Target: Ubiquitin-like domain-containing protein, from Lactobacillaceae

Target sequence: MIVEERWIRLELIYQKQSLDLKIRRQMTVAQLDQRLKPLLRQQFGIQTAFQLRLWQRSQKFEGSIGDLAIGDGERLIVELVAN

Starting binder (a 94-residue minibinder): SASLKEKVDVLRSILKQIAENPNAVNYPQAAEKAMNEIAKIGGVKSGEELINLMIQALSKKEAKEFADLVGKIKTEEDLKKLVEKLMKVLKEKQ

All structures and outcomes below are computer predictions; no binding was measured in an assay.

## Trial 1: Asn23→Asp + Asn52→Asp

This mutant changed a loop residue (23) and a residue on helix 3 (52). It was favored by the calculation over the starting design and became the running best. Asn52 had hydrogen-bonded to the target's Trp7 and Arg24. Asp52 kept the Trp7 bond and formed a salt bridge with Arg24. Position 23 kept its hydrogen bond to the target's Gln26, and the backbone of the binder's Asn21 gained one to Arg35. A negative charge facing Arg24 is a likely reason for the gain, though the two mutations were not separated.

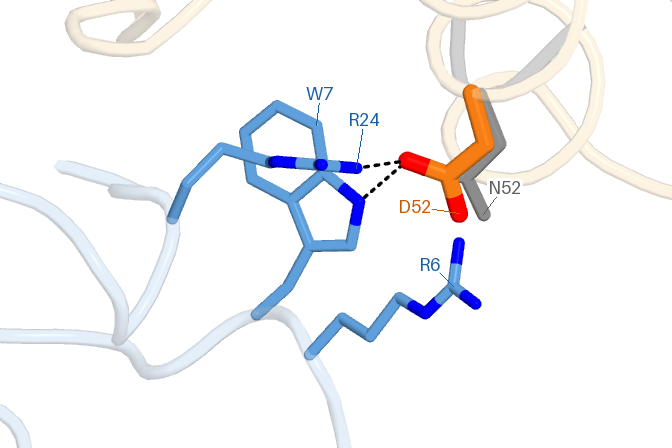
Asn52→Asp beside the target's Arg6, Trp7 and Arg24, with the old side chain in gray, the new one in orange and the target's residues in blue. Here and below, any dashes link polar atoms that lie close in one sampled model; some don't hold up in repeat predictions, and the text doesn't count them.

## Trial 2: Ala24→Ser + Gln29→Asp

Position 24 is in the loop before strand 1, and 29 is at the start of helix 2. Computed binding went down sharply, so neither mutation was kept. Ser24 held the old contacts with the target's Met27, Gln31 and Arg35 and added a hydrogen bond to Arg35. Asp29 gained a salt bridge with Arg9 but lost its contact with Lys22, and its charge now sat close to the target's Asp20. That repulsion may have contributed; the other contacts looked favorable.

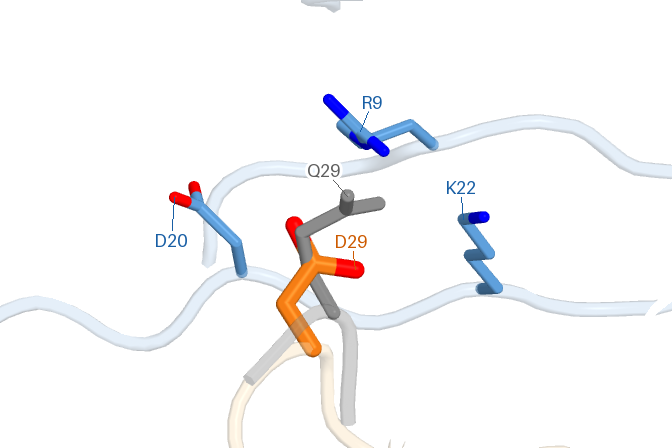
Gln29→Asp beside the target's Arg9, Asp20 and Lys22.

## Trial 3: Ala24→Ser + Ala34→Val

Ser24 came up again, this time with a change on helix 2. The pair was predicted to bind much worse than the running best, which stayed in place. Ser24 again hydrogen-bonded to the target's Arg35, but it no longer lay against Met27 or Arg35, and the backbone bond from the binder's Asn21 to Arg35 disappeared. Residue 34 had no steady contact with the target before or after. The thinner contact around the loop fits the drop, but does not show which mutation caused it.

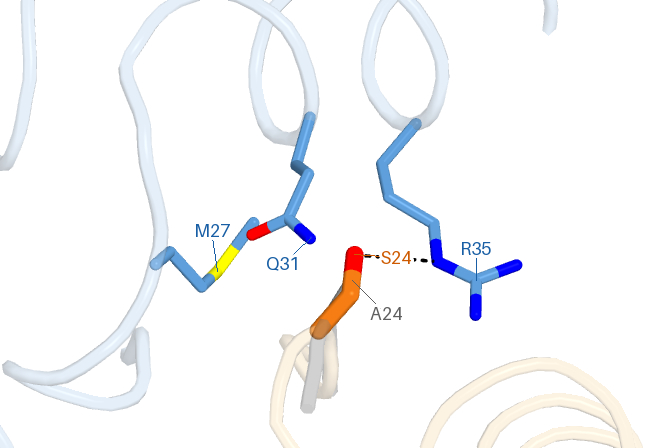
Ala24→Ser beside the target's Met27, Gln31 and Arg35.

## Trial 4: Ala24→Ser + Asn26→Val + Gln29→Asp

This was the pair from trial 2 plus a mutation on strand 1. The triple mutant was a better predicted binder and became the running best. Asn26 had rested on the target's Leu21 and Ile23; Val26 touched Ile23, Met27 and the Arg35 side chain. Asp29 kept its backbone pairing with Asp20 despite the like charge nearby, and Ser24 kept its hydrogen bonds to Arg35. Since the same pair had failed without it, Val26 made the difference in this setting, probably because a nonpolar side chain suits Ile23 and Met27 better than an amide does.

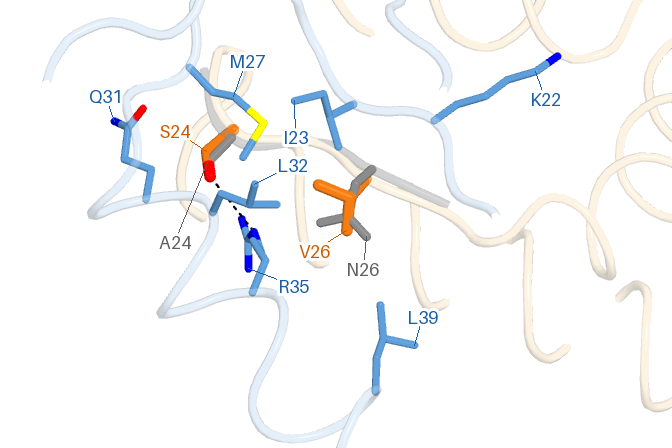
Asn26→Val and Ala24→Ser beside the target's Lys22, Ile23, Met27, Gln31, Leu32, Arg35 and Leu39.

## Trial 5: Asp29→His + Glu48→Ser + Ile51→Trp

These mutations fell on helix 2 (29) and helix 3 (48 and 51). The predicted effect was strongly negative, and the running best was unchanged. His29 kept the backbone pairing with the target's Asp20 and removed the like charge. Trp51 spread over Trp7, Lys22 and Ile23. Ser48, however, had only a hydrogen bond to Lys22 where Glu48 had made a salt bridge and touched Trp7. Losing that charge pair is one plausible cost among three mutations.

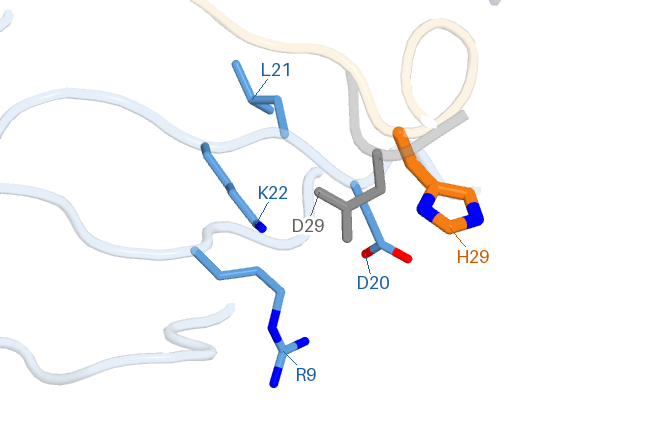
Asp29→His beside the target's Arg9, Asp20, Leu21 and Lys22.

## Trial 6: Ser24→Tyr + Tyr27→Asp

Here the loop residue became large and aromatic, while the strand residue lost its ring. The calculation strongly disfavored the mutant, and it was dropped. The model found no placement it could trust, so there are no new contacts to compare. In the running best, Tyr27 lay against the target's Trp7 and Lys22. Asp27 could attract Lys22 but offers no aromatic surface to Trp7, which may have mattered.

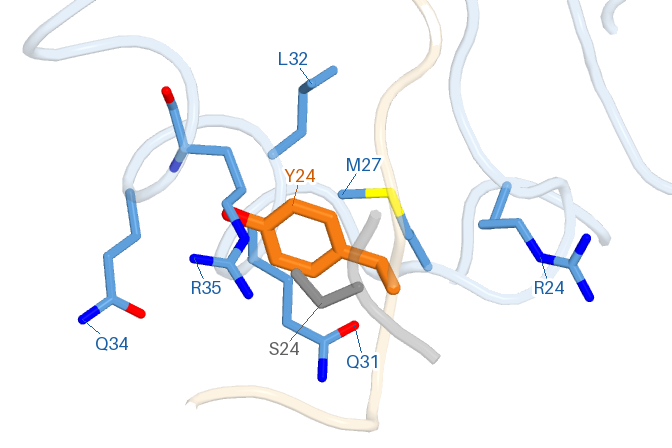
Ser24→Tyr, with the mutant laid onto the earlier design's pose, near the target's Arg24, Met27, Gln31, Leu32, Gln34 and Arg35.

## Trial 7: Val25→Tyr + Glu48→Gln

Val25, on strand 1, sat against the target's Trp7 and Arg24 and paired with Arg24 through its backbone. Glu48, on helix 3, touched Trp7 and held a salt bridge with Lys22. Replacing both gave a much poorer predicted binder, and the running best stood. No reliable pose came out, so the cause can't be read from contacts. Gln48 has no charge to offer Lys22, which is a reasonable suspicion but no more.

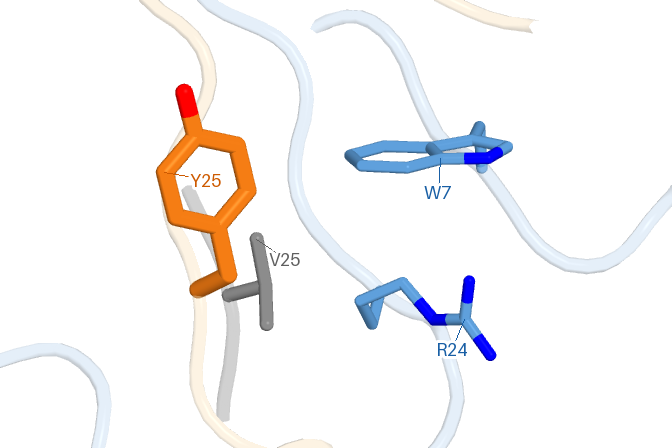
Val25→Tyr beside the target's Trp7 and Arg24.

## Trial 8: Glu20→Gln + Ser24→Tyr + Val25→Ile

This mutant changed helix 1, the loop and strand 1 together. Computed binding fell a long way, and none of the three was carried forward. Gln20 replaced a salt bridge to the target's Arg35 with a hydrogen bond. Tyr24 still touched Met27 and Gln31 and bonded to Gln31, but gave up the side-chain bond to Arg35. Ile25 kept every contact Val25 had made. Weaker pairing with the positive Arg35 is the clearest loss.

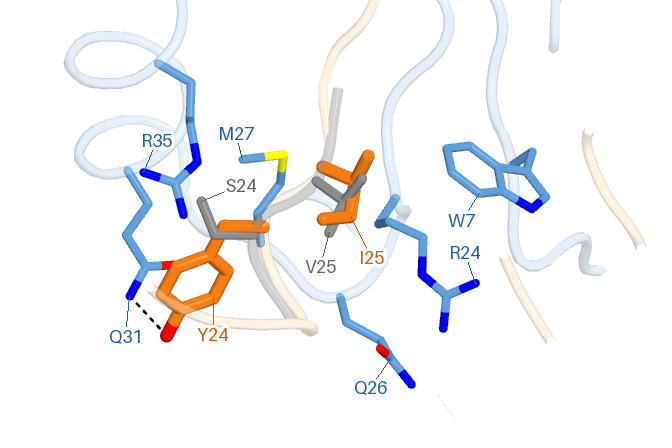
Val25→Ile and Ser24→Tyr beside the target's Trp7, Arg24, Gln26, Met27, Gln31 and Arg35.

## Trial 9: Tyr27→Trp + Pro28→Lys

Both positions are on strand 1. The double mutant was predicted to bind far worse, leaving the running best as it was. Tyr27 had covered the target's Trp7 and Lys22, while Pro28 only grazed Leu19, Asp20 and Leu21. The model could not place the new complex with confidence. Trp27 is still aromatic, so loss of aromaticity cannot be the explanation; the contacts leave this one open.

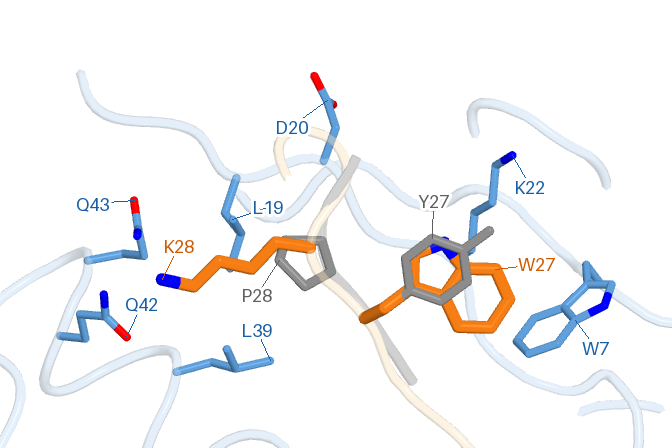
Tyr27→Trp and Pro28→Lys, with the mutant laid onto the earlier design's pose, near the target's Trp7, Leu19, Asp20, Lys22, Leu39, Gln42 and Gln43.

## Trial 10: Val25→Trp + Val26→Trp

Two neighboring valines on strand 1 became tryptophans. The predicted effect was negative and large, so both valines stayed. Val25 had rested on the target's Trp7 and Arg24, and Val26 on Ile23, Met27 and Arg35. With the tryptophans, no dependable pose emerged. Trp is nonpolar enough for these neighbors, so the added bulk is the likelier problem.

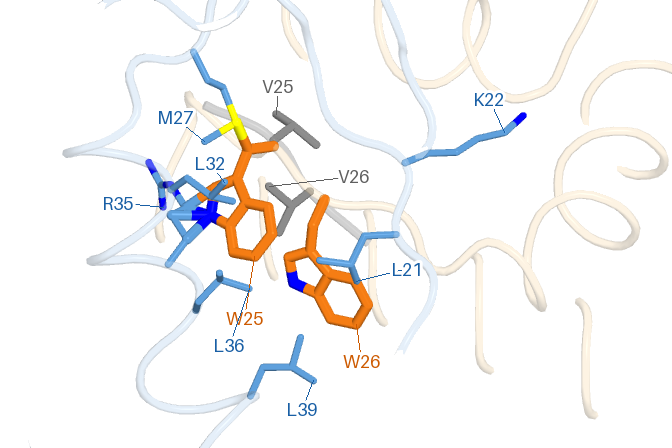
Val26→Trp and Val25→Trp near the target's Leu21, Lys22, Met27, Leu32, Arg35, Leu36 and Leu39.

## Trial 11: Val25→Gln + Asp29→Glu

One mutation made strand 1 more polar; the other lengthened an acid on helix 2. The pair was disfavored by the calculation, plainly though not drastically, and was not adopted. Gln25 kept the contacts with the target's Trp7 and Arg24. Glu29 reached Arg9 and Lys22 as well as Asp20, and still carried its charge close to Asp20. The contact list doesn't account for the loss, though a polar Gln against Trp7 may be a poorer match than Val.

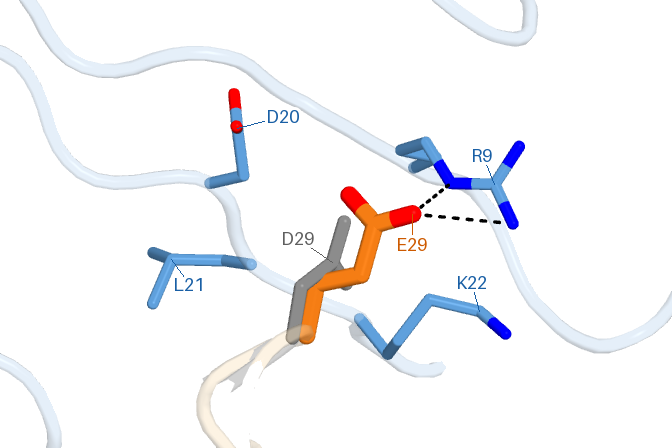
Asp29→Glu beside the target's Arg9, Asp20, Leu21 and Lys22.

## Trial 12: Glu20→Lys + Ile55→Asp

Glu20, on helix 1, made a salt bridge with the target's Arg35, and Ile55, on helix 3, lay against Arg24. Swapping both gave a much worse prediction, and the running best remained. There was no trustworthy pose to examine. Lys20 would bring positive charge toward Arg35, a likely penalty. Asp55 has the opposite charge to Arg24, so its share of the loss is unclear.

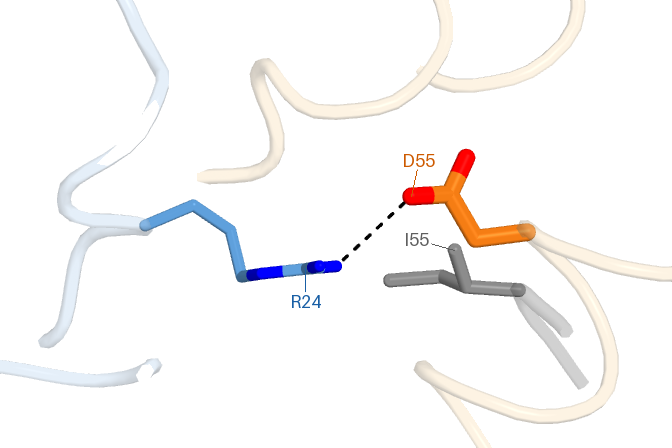
Ile55→Asp beside the target's Arg24.

## Trial 13: Asp29→Leu + Glu32→Gln + Ile51→Arg

Two of these positions are on helix 2 and one is on helix 3. This was a far poorer predicted binder, and it was set aside. Leu29 gained contacts with the target's Arg9, Leu21 and Lys22. Gln32 lost the salt bridge to Lys22 and touched nothing steadily, while Arg51 still reached Trp7. Elsewhere, Tyr27 came away from Trp7 and Lys22, and Val25 lost its backbone pairing with Arg24. Removing the acid opposite Lys22 probably hurt, but the three mutations can't be untangled.

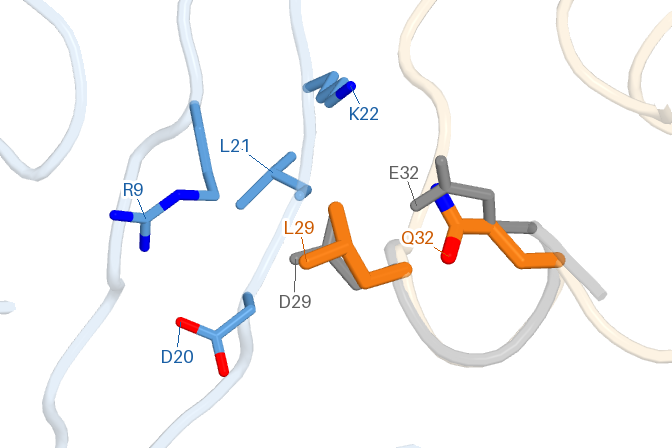
Asp29→Leu and Glu32→Gln beside the target's Arg9, Asp20, Leu21 and Lys22.

## Trial 14: Tyr27→Arg + Glu32→Tyr

Both residues faced the target's Lys22, Tyr27 from strand 1 and Glu32 from helix 2. Computed binding dropped heavily, and neither mutation was retained. Arg27 kept the backbone pairing with Lys22 but lost the side-chain contact with Trp7 and Lys22. Tyr32 made no steady contact, so the salt bridge was gone. The mutant put a positive charge near Lys22 and removed a negative one, a likely reason for the result.

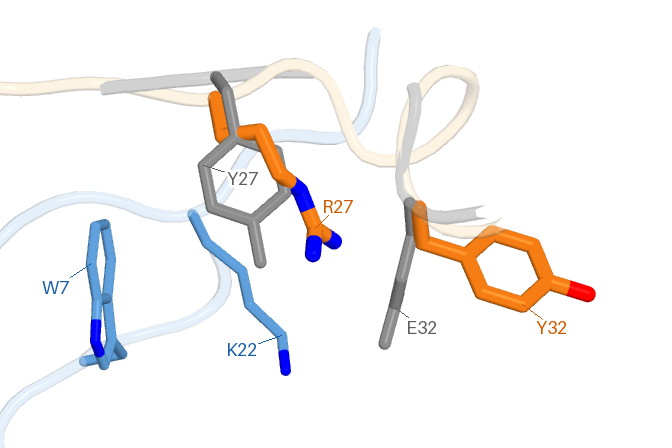
Tyr27→Arg and Glu32→Tyr beside the target's Trp7 and Lys22.

## Trial 15: Val26→Gln + Ile51→Met

This mutant made strand 1 more polar and swapped one nonpolar side chain for another on helix 3. It was predicted to bind much worse, so the running best held. On paper, Gln26 did well: it touched the target's Leu21, Ile23, Met27 and Arg35 and bonded to the backbone of Arg35. Met51 still lay on Trp7. The one listed loss was Ser24's contact with Met27. A polar amide among nonpolar neighbors may cost more than its new bond returns.

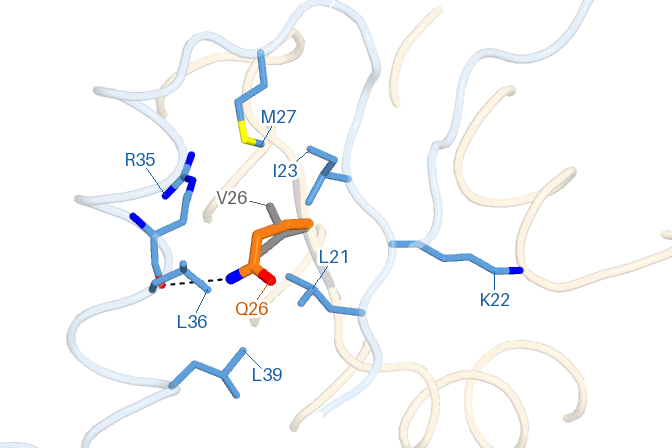
Val26→Gln beside the target's Leu21, Lys22, Ile23, Met27, Arg35, Leu36 and Leu39.

## Trial 16: Ser24→Asp + Glu48→Trp

The loop gained an acid while helix 3 lost one. The calculation came out heavily against the mutant, and it went no further. Asp24 kept its backbone bond to the target's Arg35 but bonded through its side chain to Gln31 instead, and lost Met27. Trp48 moved onto Val3, Arg9 and Lys22, giving up both Trp7 and the salt bridge to Lys22. Asp29 picked up a salt bridge with Lys22, evidently not enough to compensate. The lost charge pair at 48 is a plausible contributor.

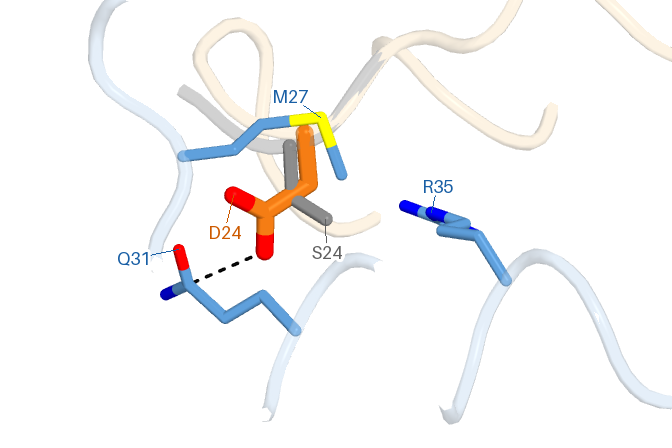
Ser24→Asp beside the target's Met27, Gln31 and Arg35.

## Trial 17: Val26→Pro + Asp29→Lys + Glu32→Tyr

One strand residue and two helix 2 residues changed. The predicted effect was strongly negative, and the running best stayed put. The whole binder shifted on the target. Pro26 sat against Leu21 and Leu39 instead of Ile23, Met27 and Arg35. Lys29 formed salt bridges with Glu11 and Asp20, and Tyr32 bonded to Asp20, but Glu32's salt bridge with Lys22 and Glu20's with Arg35 were both gone. The new charge pairs apparently did not repay the old ones.

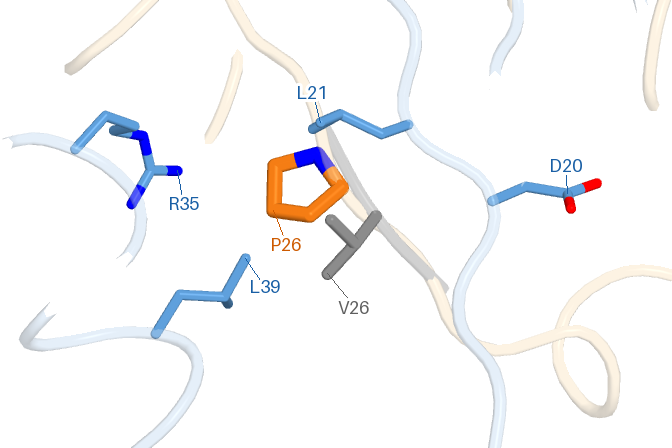
Val26→Pro, with the old binder laid onto the new pose, near the target's Asp20, Leu21, Arg35 and Leu39.

## Trial 18: Glu20→Arg + Asn21→Asp + Ile55→Met

Two neighbors at the end of helix 1 changed along with one residue on helix 3. This was a much worse predicted binder, and all three mutations were discarded. Arg20 faced the target's Arg35, turning attraction into repulsion, the likeliest single cost. Asp21 gained a hydrogen bond to Gln31 and a backbone bond to Arg35, and Met55 still touched Arg24. Nearby, Asp23 lost Gln26, Ser24 lost Met27, and Val25 lost its backbone pairing with Arg24.

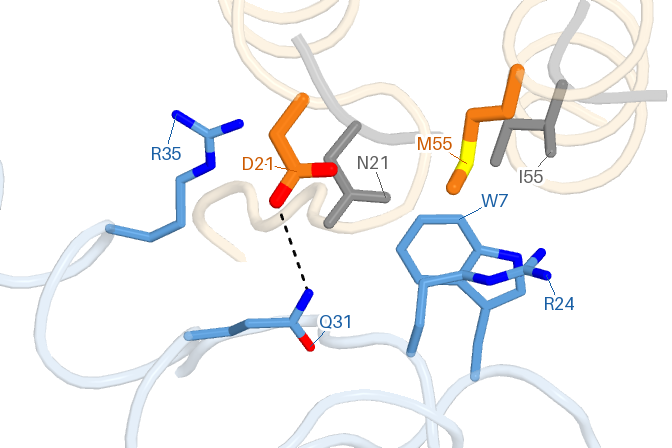
Asn21→Asp and Ile55→Met beside the target's Trp7, Arg24, Gln31 and Arg35.

## Trial 19: Pro28→Thr + Ala34→Val

Position 28 is at the end of strand 1, and 34 is on helix 2. The mutant was favored by the calculation and replaced the running best. Pro28 had made only marginal contact; Thr28 settled against the target's Leu19 and Leu39. Val26 also reached Leu21, and Glu32 added contact with Lys22 to its salt bridge. Val34 again had no steady contact with the target. The fuller contact around Thr28 fits the gain, but Val34's share is unknown.

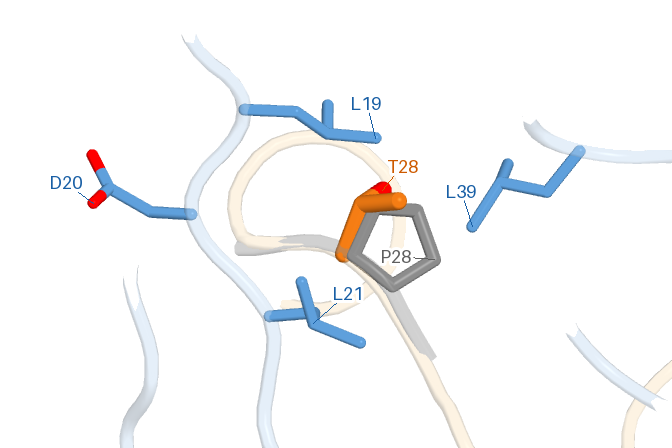
Pro28→Thr beside the target's Leu19, Asp20, Leu21 and Leu39.

## The overall best

The last mutant was the best overall, and was predicted to bind far better than the start. It carries Asn23→Asp, Ala24→Ser, Asn26→Val, Pro28→Thr, Gln29→Asp, Ala34→Val and Asn52→Asp.

Final binder: SASLKEKVDVLRSILKQIAENPDSVVYTDAAEKVMNEIAKIGGVKSGEELIDLMIQALSKKEAKEFADLVGKIKTEEDLKKLVEKLMKVLKEKQ

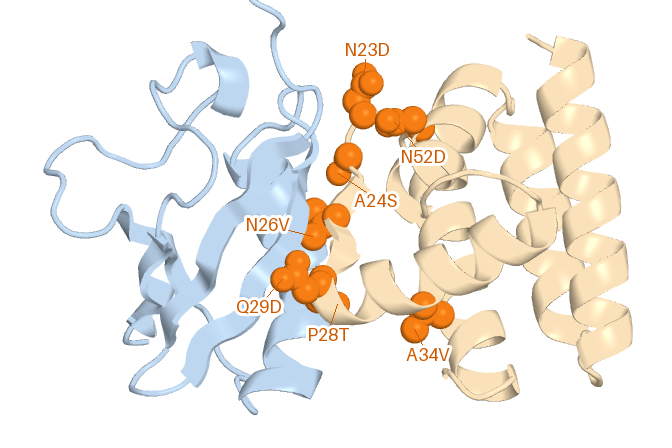
The whole final complex, with the target in pale blue, the binder in pale orange and the side chains that differ from the start as orange spheres.

## What this target wants from a binder

The predictions favor acids opposite the target's basic residues: Glu20 for Arg35, Glu32 and Glu48 for Lys22, and Asp52 for Arg24 and Arg6. Every mutant that replaced one of those three glutamates did much worse, always alongside other mutations. Neutral substitutes failed there, and so did Lys and Arg at 20.

Strand 1 carries the middle of the interface. Position 26 wants a modest nonpolar side chain for Leu21, Ile23 and Met27. Val there is the best-supported choice; Trp, Gln and Pro all appeared in losing mutants. Val25 and Tyr27 are best left alone, since everything tried at either position lost, even close relatives such as Ile25 and Trp27. Thr28 looks useful against Leu19 and Leu39.

On helix 3, Ile51 and Ile55 supply nonpolar contact with Trp7 and Arg24, and no replacement helped. In the loop, small Ser24 fared better than Tyr or Asp, but only once Val26 was present. Asp29 is the least settled: it sits near both Arg9 and the like-charged Asp20, yet His, Glu, Leu and Lys all came up in losing mutants.

The things to avoid are positive charge facing Arg35 or Lys22, loss of the acids that pair with them, and bulky or polar side chains at position 26. Extra contacts alone are a poor guide, because several losing mutants gained some.